# Mutations in a minibinder against an Activator of Hsp90 ATPase homologue domain

The target is an Activator of Hsp90 ATPase homologue 1/2-like C-terminal domain-containing protein.

Target sequence: MITVQTQVNAPLETVWEYWTNPKHVLHWNHASADWHTTKATNQLELHGTFCYTMAAKDGSFSFDFGGQYTLINPQKNLHFTLADHRTVQIAFENTPNGVIITETFEPENQNSHELQQAGWQAILDNFKKYTEQTQN

Starting binder sequence: MSLQEAFEEAMRAAEKLQRSLPNERARERLRRMMSIITGFFTFAGAADPSSFRDFLDYQLDKLEEEMSERDYRVLRRIIRRFQFFVSNL

Backbone model:
């Protein structure tokens, strides 16, 4: 299991809304400036699915990233499985200094753990940046 | 050779070539190609291999126009080897 984490200086309700609402996902779900998310859907319920279309900004390539929820504890936990059956767990912890978001996921075997960790952390860091800049 | 080793070899060779290319358009295209390969690889369980192969073919065609024959042949050989491993996923 690989773990990535950030701390977001925003109210828990805002962090949850920005994480789960497709309108916000479009703005933060990318690891680098060469990518963006062009479409997002999220059926936020047990056994519901989500699907984010991740695309190169120059229009040369795109693919869908998605999963199916196995646990939803509002404002506390999200668990889901990816299309390749790898498990992901996300925890939201409300603290006096902000919301700690911890993502723990099963690595795939085709890439180094370092590459996977760096990519998932970069998206999480972009979520922090987006949320802190947008919440007002 | 594994897919991971093919990826690492391709990225290492592309970085080396990028630093030596005099043409800014070619350097930027190669940088973008490497970034897109890395993004694909980070989330590798999600993408159709044939569409990714088409992407690489397109980028190679453009780079042929933007660099010397010698540099292009080096890059093409490396990327074709990588495409082979991707096609067998």
């Amino acid at each position: 299991m690989i773990t990535v984490q950030t701390q977001v200086n925003a109210p828990l309700e805002t962090v949850w809304e920005y994480w789960t609402n497709p309108k916000h996902v479009l703005h933060w779900n990318h690891a680098s400036a060469d990518w963006h998310t062009t479409k997002a859907t999220n059926q936020l319920e047990l056994h519901g699915t989500f699907c984010y279309t991740m695309a190169a900004k120059d229009g040369s390539f795109s693919f869908d990233f998605g999963g199916q929820y196995t646990l939803i504890n509002p404002q506390k936990n999200l668990h889901f499985t990816l299309a390749d059956h790898r498990t992901v767990q996300i925890a939201f912890e409300n603290t006096p200094n902000g919301v700690i978001i911890t993502e723990t996921f099963e690595p795939e075997n085709q890439n180094s753990h370092e590459l996977q960790q760096a990519g998932w952390q970069a998206i999480l860091d972009n979520f922090k940046k987006y949320t802190e800049q947008t919440q007002n | 050779m594994s897919l991971q080793e093919a990826f690492e070899e391709a990225m290492r060779a592309a970085e080396k070539l990028q630093r030596s290319l005099p043409n800014e358009r070619a350097r930027e295209r190669l940088r973008r190609m490497m970034s897109i390969i890395t993004g694909f690889f980070t989330f590798a369980g999600a993408a159709d291999p044939s569409s990714f192969r088409d992407f690489l073919d397109y980028q190679l065609d453009k780079l042929e126009e933007e660099m010397s024959e010698r540099d292009y042949r080096v890059l093409r050989r490396i990327i074709r080897r990588f495409q082979f491993f991707v096609s067998n996923l």

All structures and changes in binding described here were predicted by computation, and none was measured.

1. T38V changed a residue in the binder's second helix that had only grazed target L115. Predicted affinity rose, and the mutation was kept. Valine lay loosely against target N111 and L115. Exchanging a hydroxyl for a methyl probably suited the nonpolar leucine nearby, although the contacts remained light.

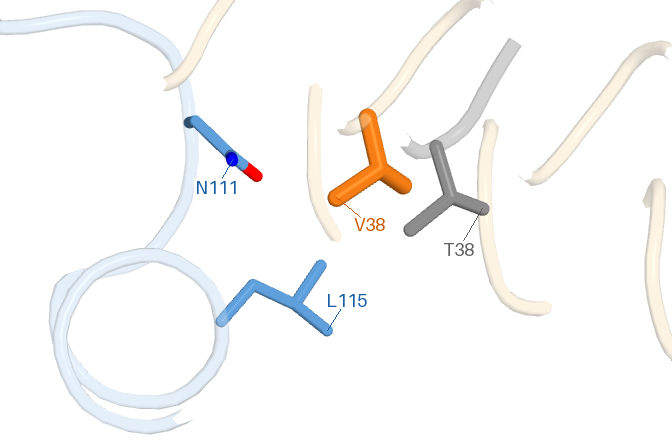
T38V beside target N111 and L115, with the old side chain gray, the new one orange and target residues blue. These views use one predicted model apiece and draw its polar contacts as dashes; a bond that most other predictions lack is treated as absent in the text.

2. E8D shortened a first-helix side chain resting on target S112, while E24P replaced a second-helix residue with no steady target contact. The pair outperformed the parent sequence in silico, and both were carried forward. Aspartate still touched S112 and proline made no lasting contact, so the interface offered no clear explanation.

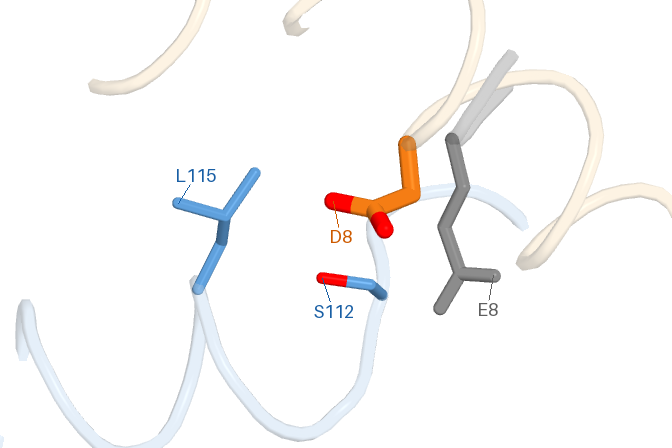
E8D with target S112 and L115.

3. I36L and S51L were tried together. In the second helix, I36 had packed against target W35, A56 and F61; in the third, S51 had brushed F61. Predicted affinity fell sharply. Binder L51 now met F61, but L36 traded that ring for target D34, and the salt bridge from binder R32 to target D58 disappeared. These shifts may have outweighed the added packing.

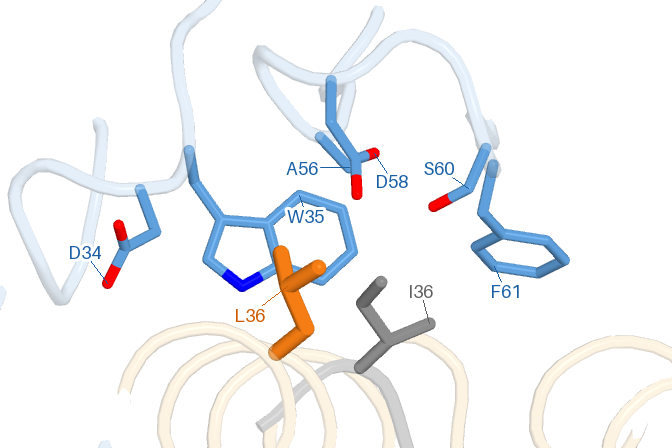
I36L with target D34, W35, A56 and F61.

4. D8A trimmed the side chain touching target S112, and R31E reversed the charge of a second-helix residue paired with target D34. Predicted affinity was much lower. Neither new residue held a target contact, and binder S35 also let go of D34. Replacing a salt bridge with like charges was a plausible cause, though D8A may have contributed.

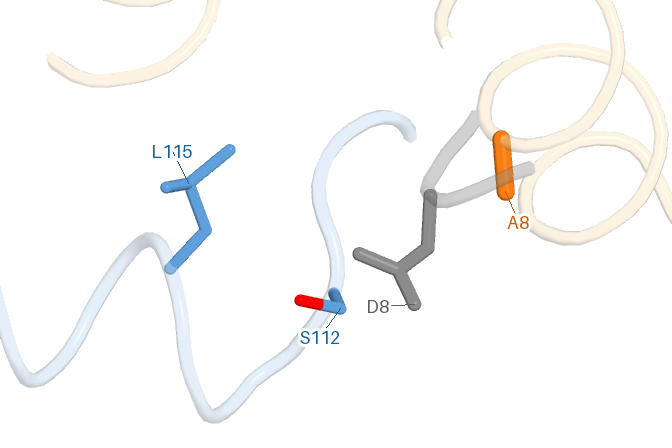
D8A with target S112 and L115.

5. Q4L replaced a first-helix glutamine that touched target Q110 and S112 and hydrogen-bonded to H113. F43L accompanied it, altering a second-helix ring seated among target M54, F63, F65, G119, W120 and I123. The variant underperformed badly in silico. Binder L4 lost the hydrogen bond, and L43 no longer reached G119. Leucine may have underfilled this largely aromatic pocket, but the two effects could not be separated.

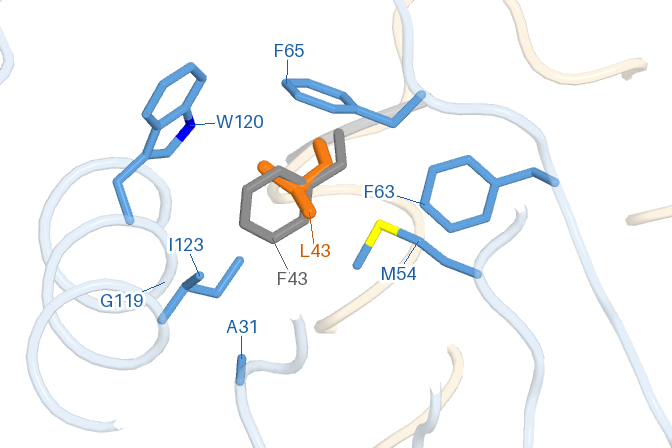
F43L among target M54, F63, F65, G119, W120 and I123.

6. A44Q enlarged a second-helix residue lying on target F63, and G45V added a side chain to a loop glycine that skimmed target D84 and R86. Predicted affinity fell. Glutamine stayed on F63 and valine met target A83 and D84, while binder A46 lost A83. The loop may have needed the flexibility of glycine.

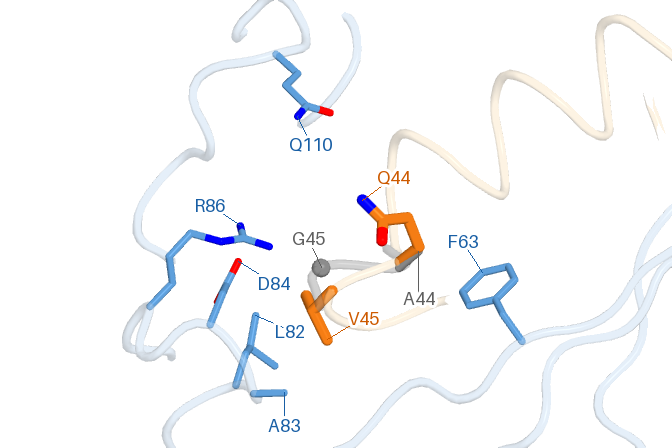
A44Q and G45V near target F63, A83, D84 and R86.

7. I36T altered the residue against target W35, A56 and F61. With it came F85I in the fourth helix, where phenylalanine had packed against target Q110 and hydrogen-bonded to it through its own backbone. Predicted affinity was lower. Threonine kept W35 and F61 but not A56, and I85 made no steady contact. Either loss could have mattered.

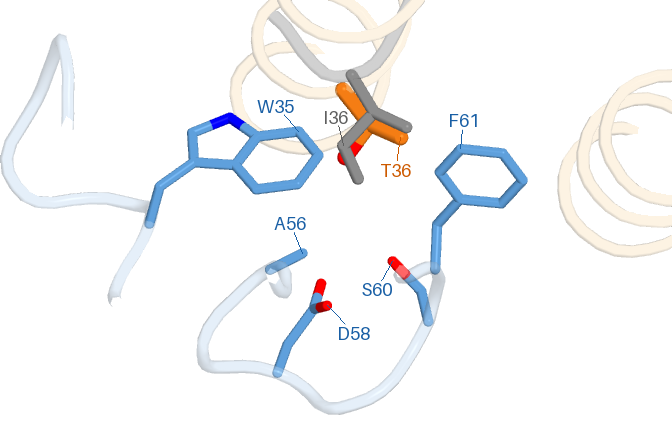
I36T with target W35, A56 and F61.

8. D48Q neutralized a binder loop residue that had no lasting contact with the target. It underperformed the parent sequence in silico. Glutamine made no contact either, but elsewhere the hydrogen bond from binder T42 to target N111 was lost, along with some packing. The effect was presumably indirect, perhaps through the shape of the loop.

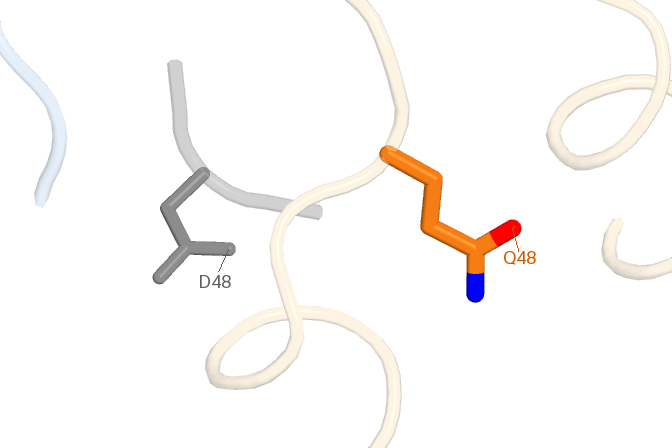
D48Q, with the old binder laid onto the new pose and no target residue close enough to draw.

9. F43L again changed the ring in the target's aromatic pocket, this time alongside Q59E, at a third-helix position that scarcely met target S60. Predicted affinity fell steeply. Glutamate remained marginal, whereas leucine lost target G119 and I123. A second large setback involving F43L suggested that the pocket preferred the full ring, although the mutation was never tested alone.

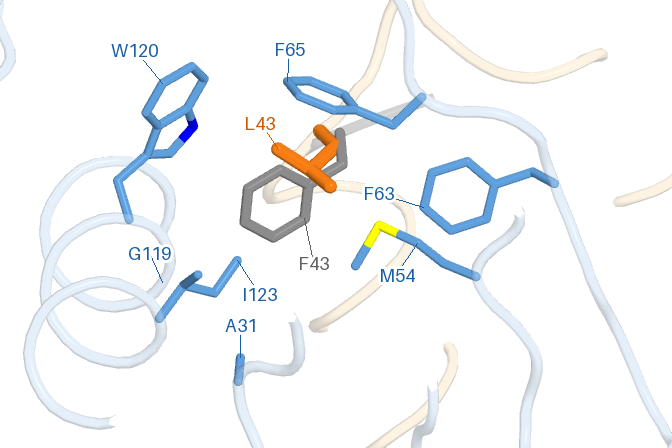
F43L with target M54, F63, F65, G119, W120 and I123.

10. L3M and L89D changed opposite ends of the binder, where L3 had packed against target Q110 and L89 had grazed it. Predicted affinity was far lower. Neither replacement held a contact, and binder F7 came away from target Q110 and N111. The leucines may have helped to position the binder against this target loop.

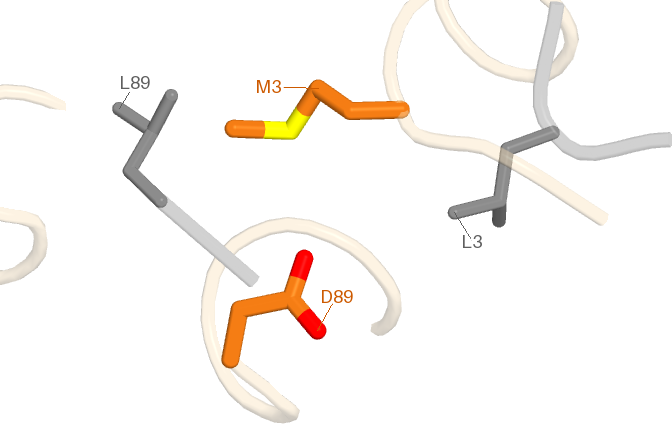
L3M and L89D, with the old binder laid onto the new pose and no target residue within drawing range.

11. G39I and T42N both lay in the second helix. G39 had barely reached target W35 and F63, while T42 had hydrogen-bonded to target N111 and rested on Q116. Predicted affinity rose, and the double mutant became the parent sequence. Isoleucine packed against both aromatic rings. Asparagine hydrogen-bonded to target W120 and the backbone of Q116, and its own backbone bonded to target R86. Filling a gap and pairing polar groups could each have helped, despite binder S35 losing target D34.

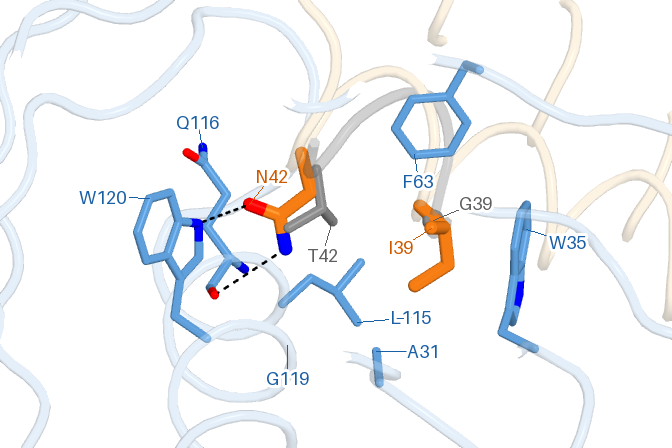
G39I and T42N with target W35, F63, Q116 and W120.

12. F7N replaced a first-helix ring lying on target Q110 and N111, and G45S changed the loop glycine just touching target D84. This pair underperformed in silico. Binder N7 hydrogen-bonded to Q110, while S45 bonded to the backbones of target G66 and D84. Since hydrogen bonds must compete with water, these may not have repaid the loss of the ring or of glycine's flexibility.

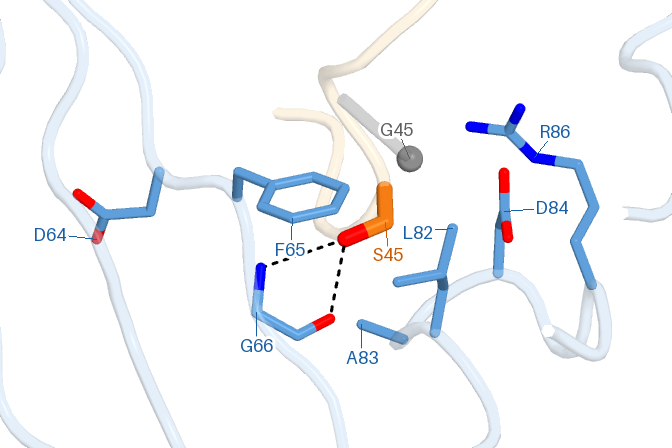
G45S with target G66, L82, A83 and D84.

13. S35T, in the second helix, was combined with D48Q; neither old residue held a steady target contact in the parent sequence. Predicted affinity fell a long way. Threonine brushed target W35, and glutamine packed against target F63 and D64. These added contacts did not explain the result, though D48Q had already been unfavorable alone.

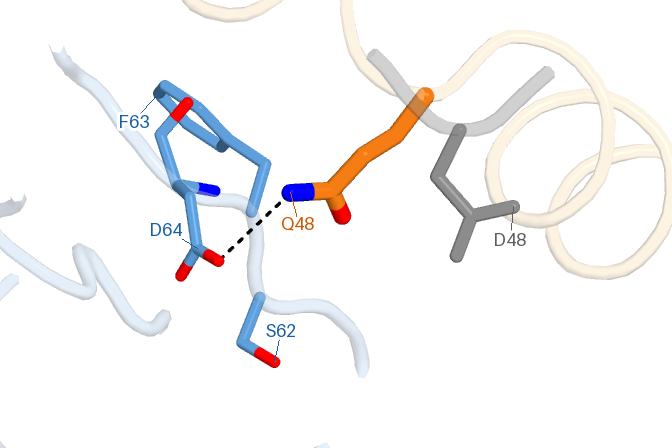
D48Q with target S62, F63 and D64.

14. D8M replaced an aspartate that by now had no steady target contact, and F52S removed a third-helix ring from target F61. Predicted affinity was much lower. Methionine reached target N111, S112 and L115, but serine hardly touched F61. The lost aromatic packing was a likely cause, though a cost from replacing D8 could not be excluded.

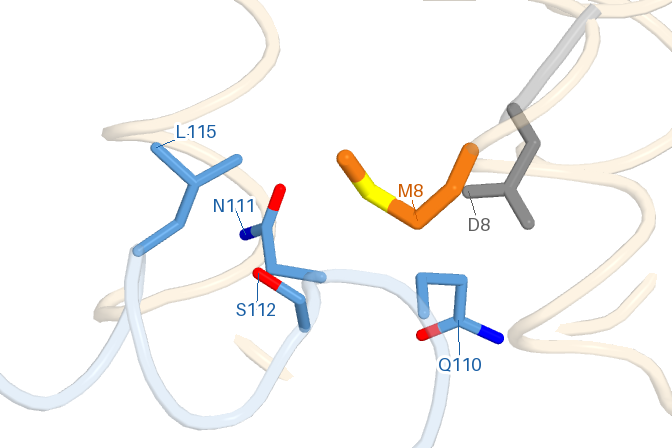
D8M near target N111, S112 and L115, with the old binder laid onto the new pose.

15. F52N and F55L changed third-helix rings that both lay on target F61, with F55 also touching S60. The variant underperformed by a wide margin in silico. Asparagine still met F61 and hydrogen-bonded to the backbone of target S62, while leucine kept only S60. As in trial 14, F61 appeared to favor aromatic partners.

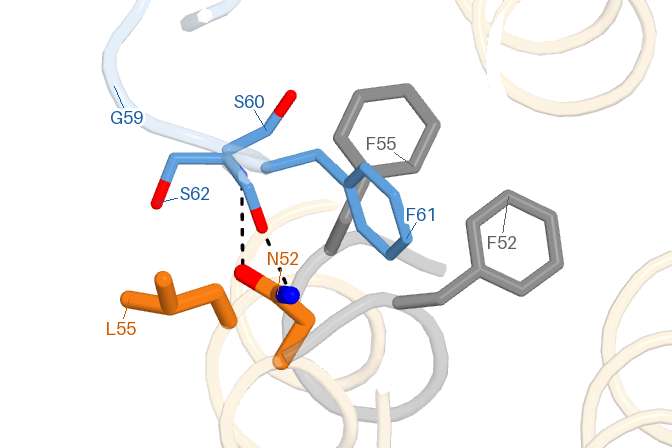
F52N and F55L near target S60, F61 and S62, with the old binder laid onto the new pose.

16. I36T was tried alone, at a position that now packed against target W35 and F61. Predicted affinity rose, and the mutation was retained. Threonine touched the same residues, so the contacts did not explain the gain. The contrast with trial 7 might reflect the absence of F85I, or a smaller side chain fitting better beside binder I39.

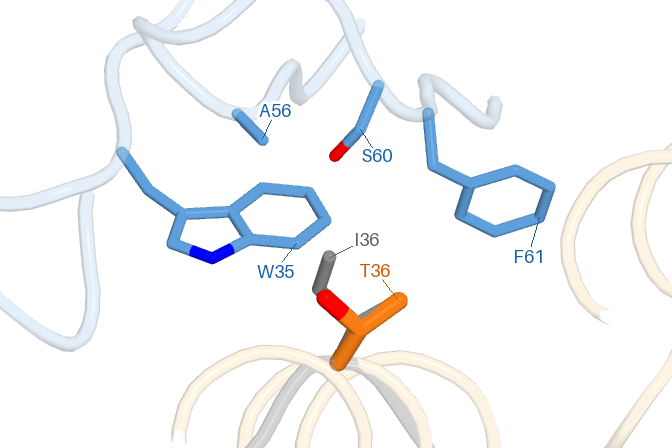
I36T with target W35, A56, S60 and F61.

The best design carried E8D, E24P, I36T, T38V, G39I and T42N. Its modelled interface was confident, and its predicted affinity was far higher than that of the starting binder.

Final binder sequence: MSLQEAFDEAMRAAEKLQRSLPNPRARERLRRMMSTIVIFFNFAGAADPSSFRDFLDYQLDKLEEEMSERDYRVLRRIIRRFQFFVSNL

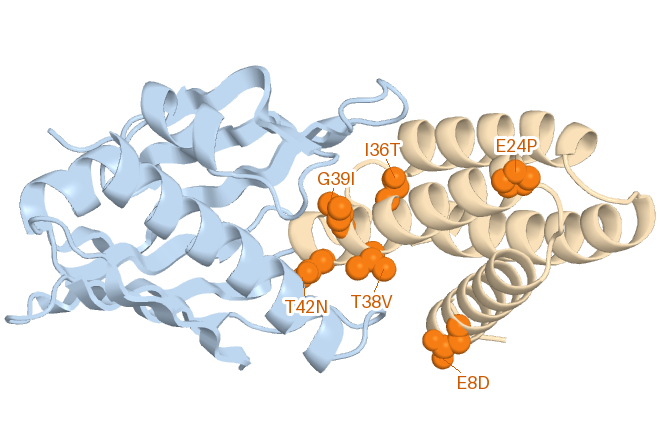
The whole final complex, with the target pale blue, the binder pale orange and side chains that differ from the start as orange spheres.

The predictions favored an aromatic core: binder F43 in the pocket around target F63, F65 and W120, and binder F52 and F55 against target F61. Nearby they favored compact, branched side chains at binder positions 36 and 38, and a hydrophobic residue at 39 together with a hydrogen-bonding asparagine at 42. At the edges, the best design kept R31 and R32 opposite target D34 and D58, and L3, Q4 and F7 against the target's Q110 loop.

Judged mostly from paired mutations, the changes to avoid were shrinking the aromatic residues, making position 31 acidic, and replacing binder D8, G45, D48 or the leucines at either end. Extra contacts alone did not ensure a higher predicted affinity.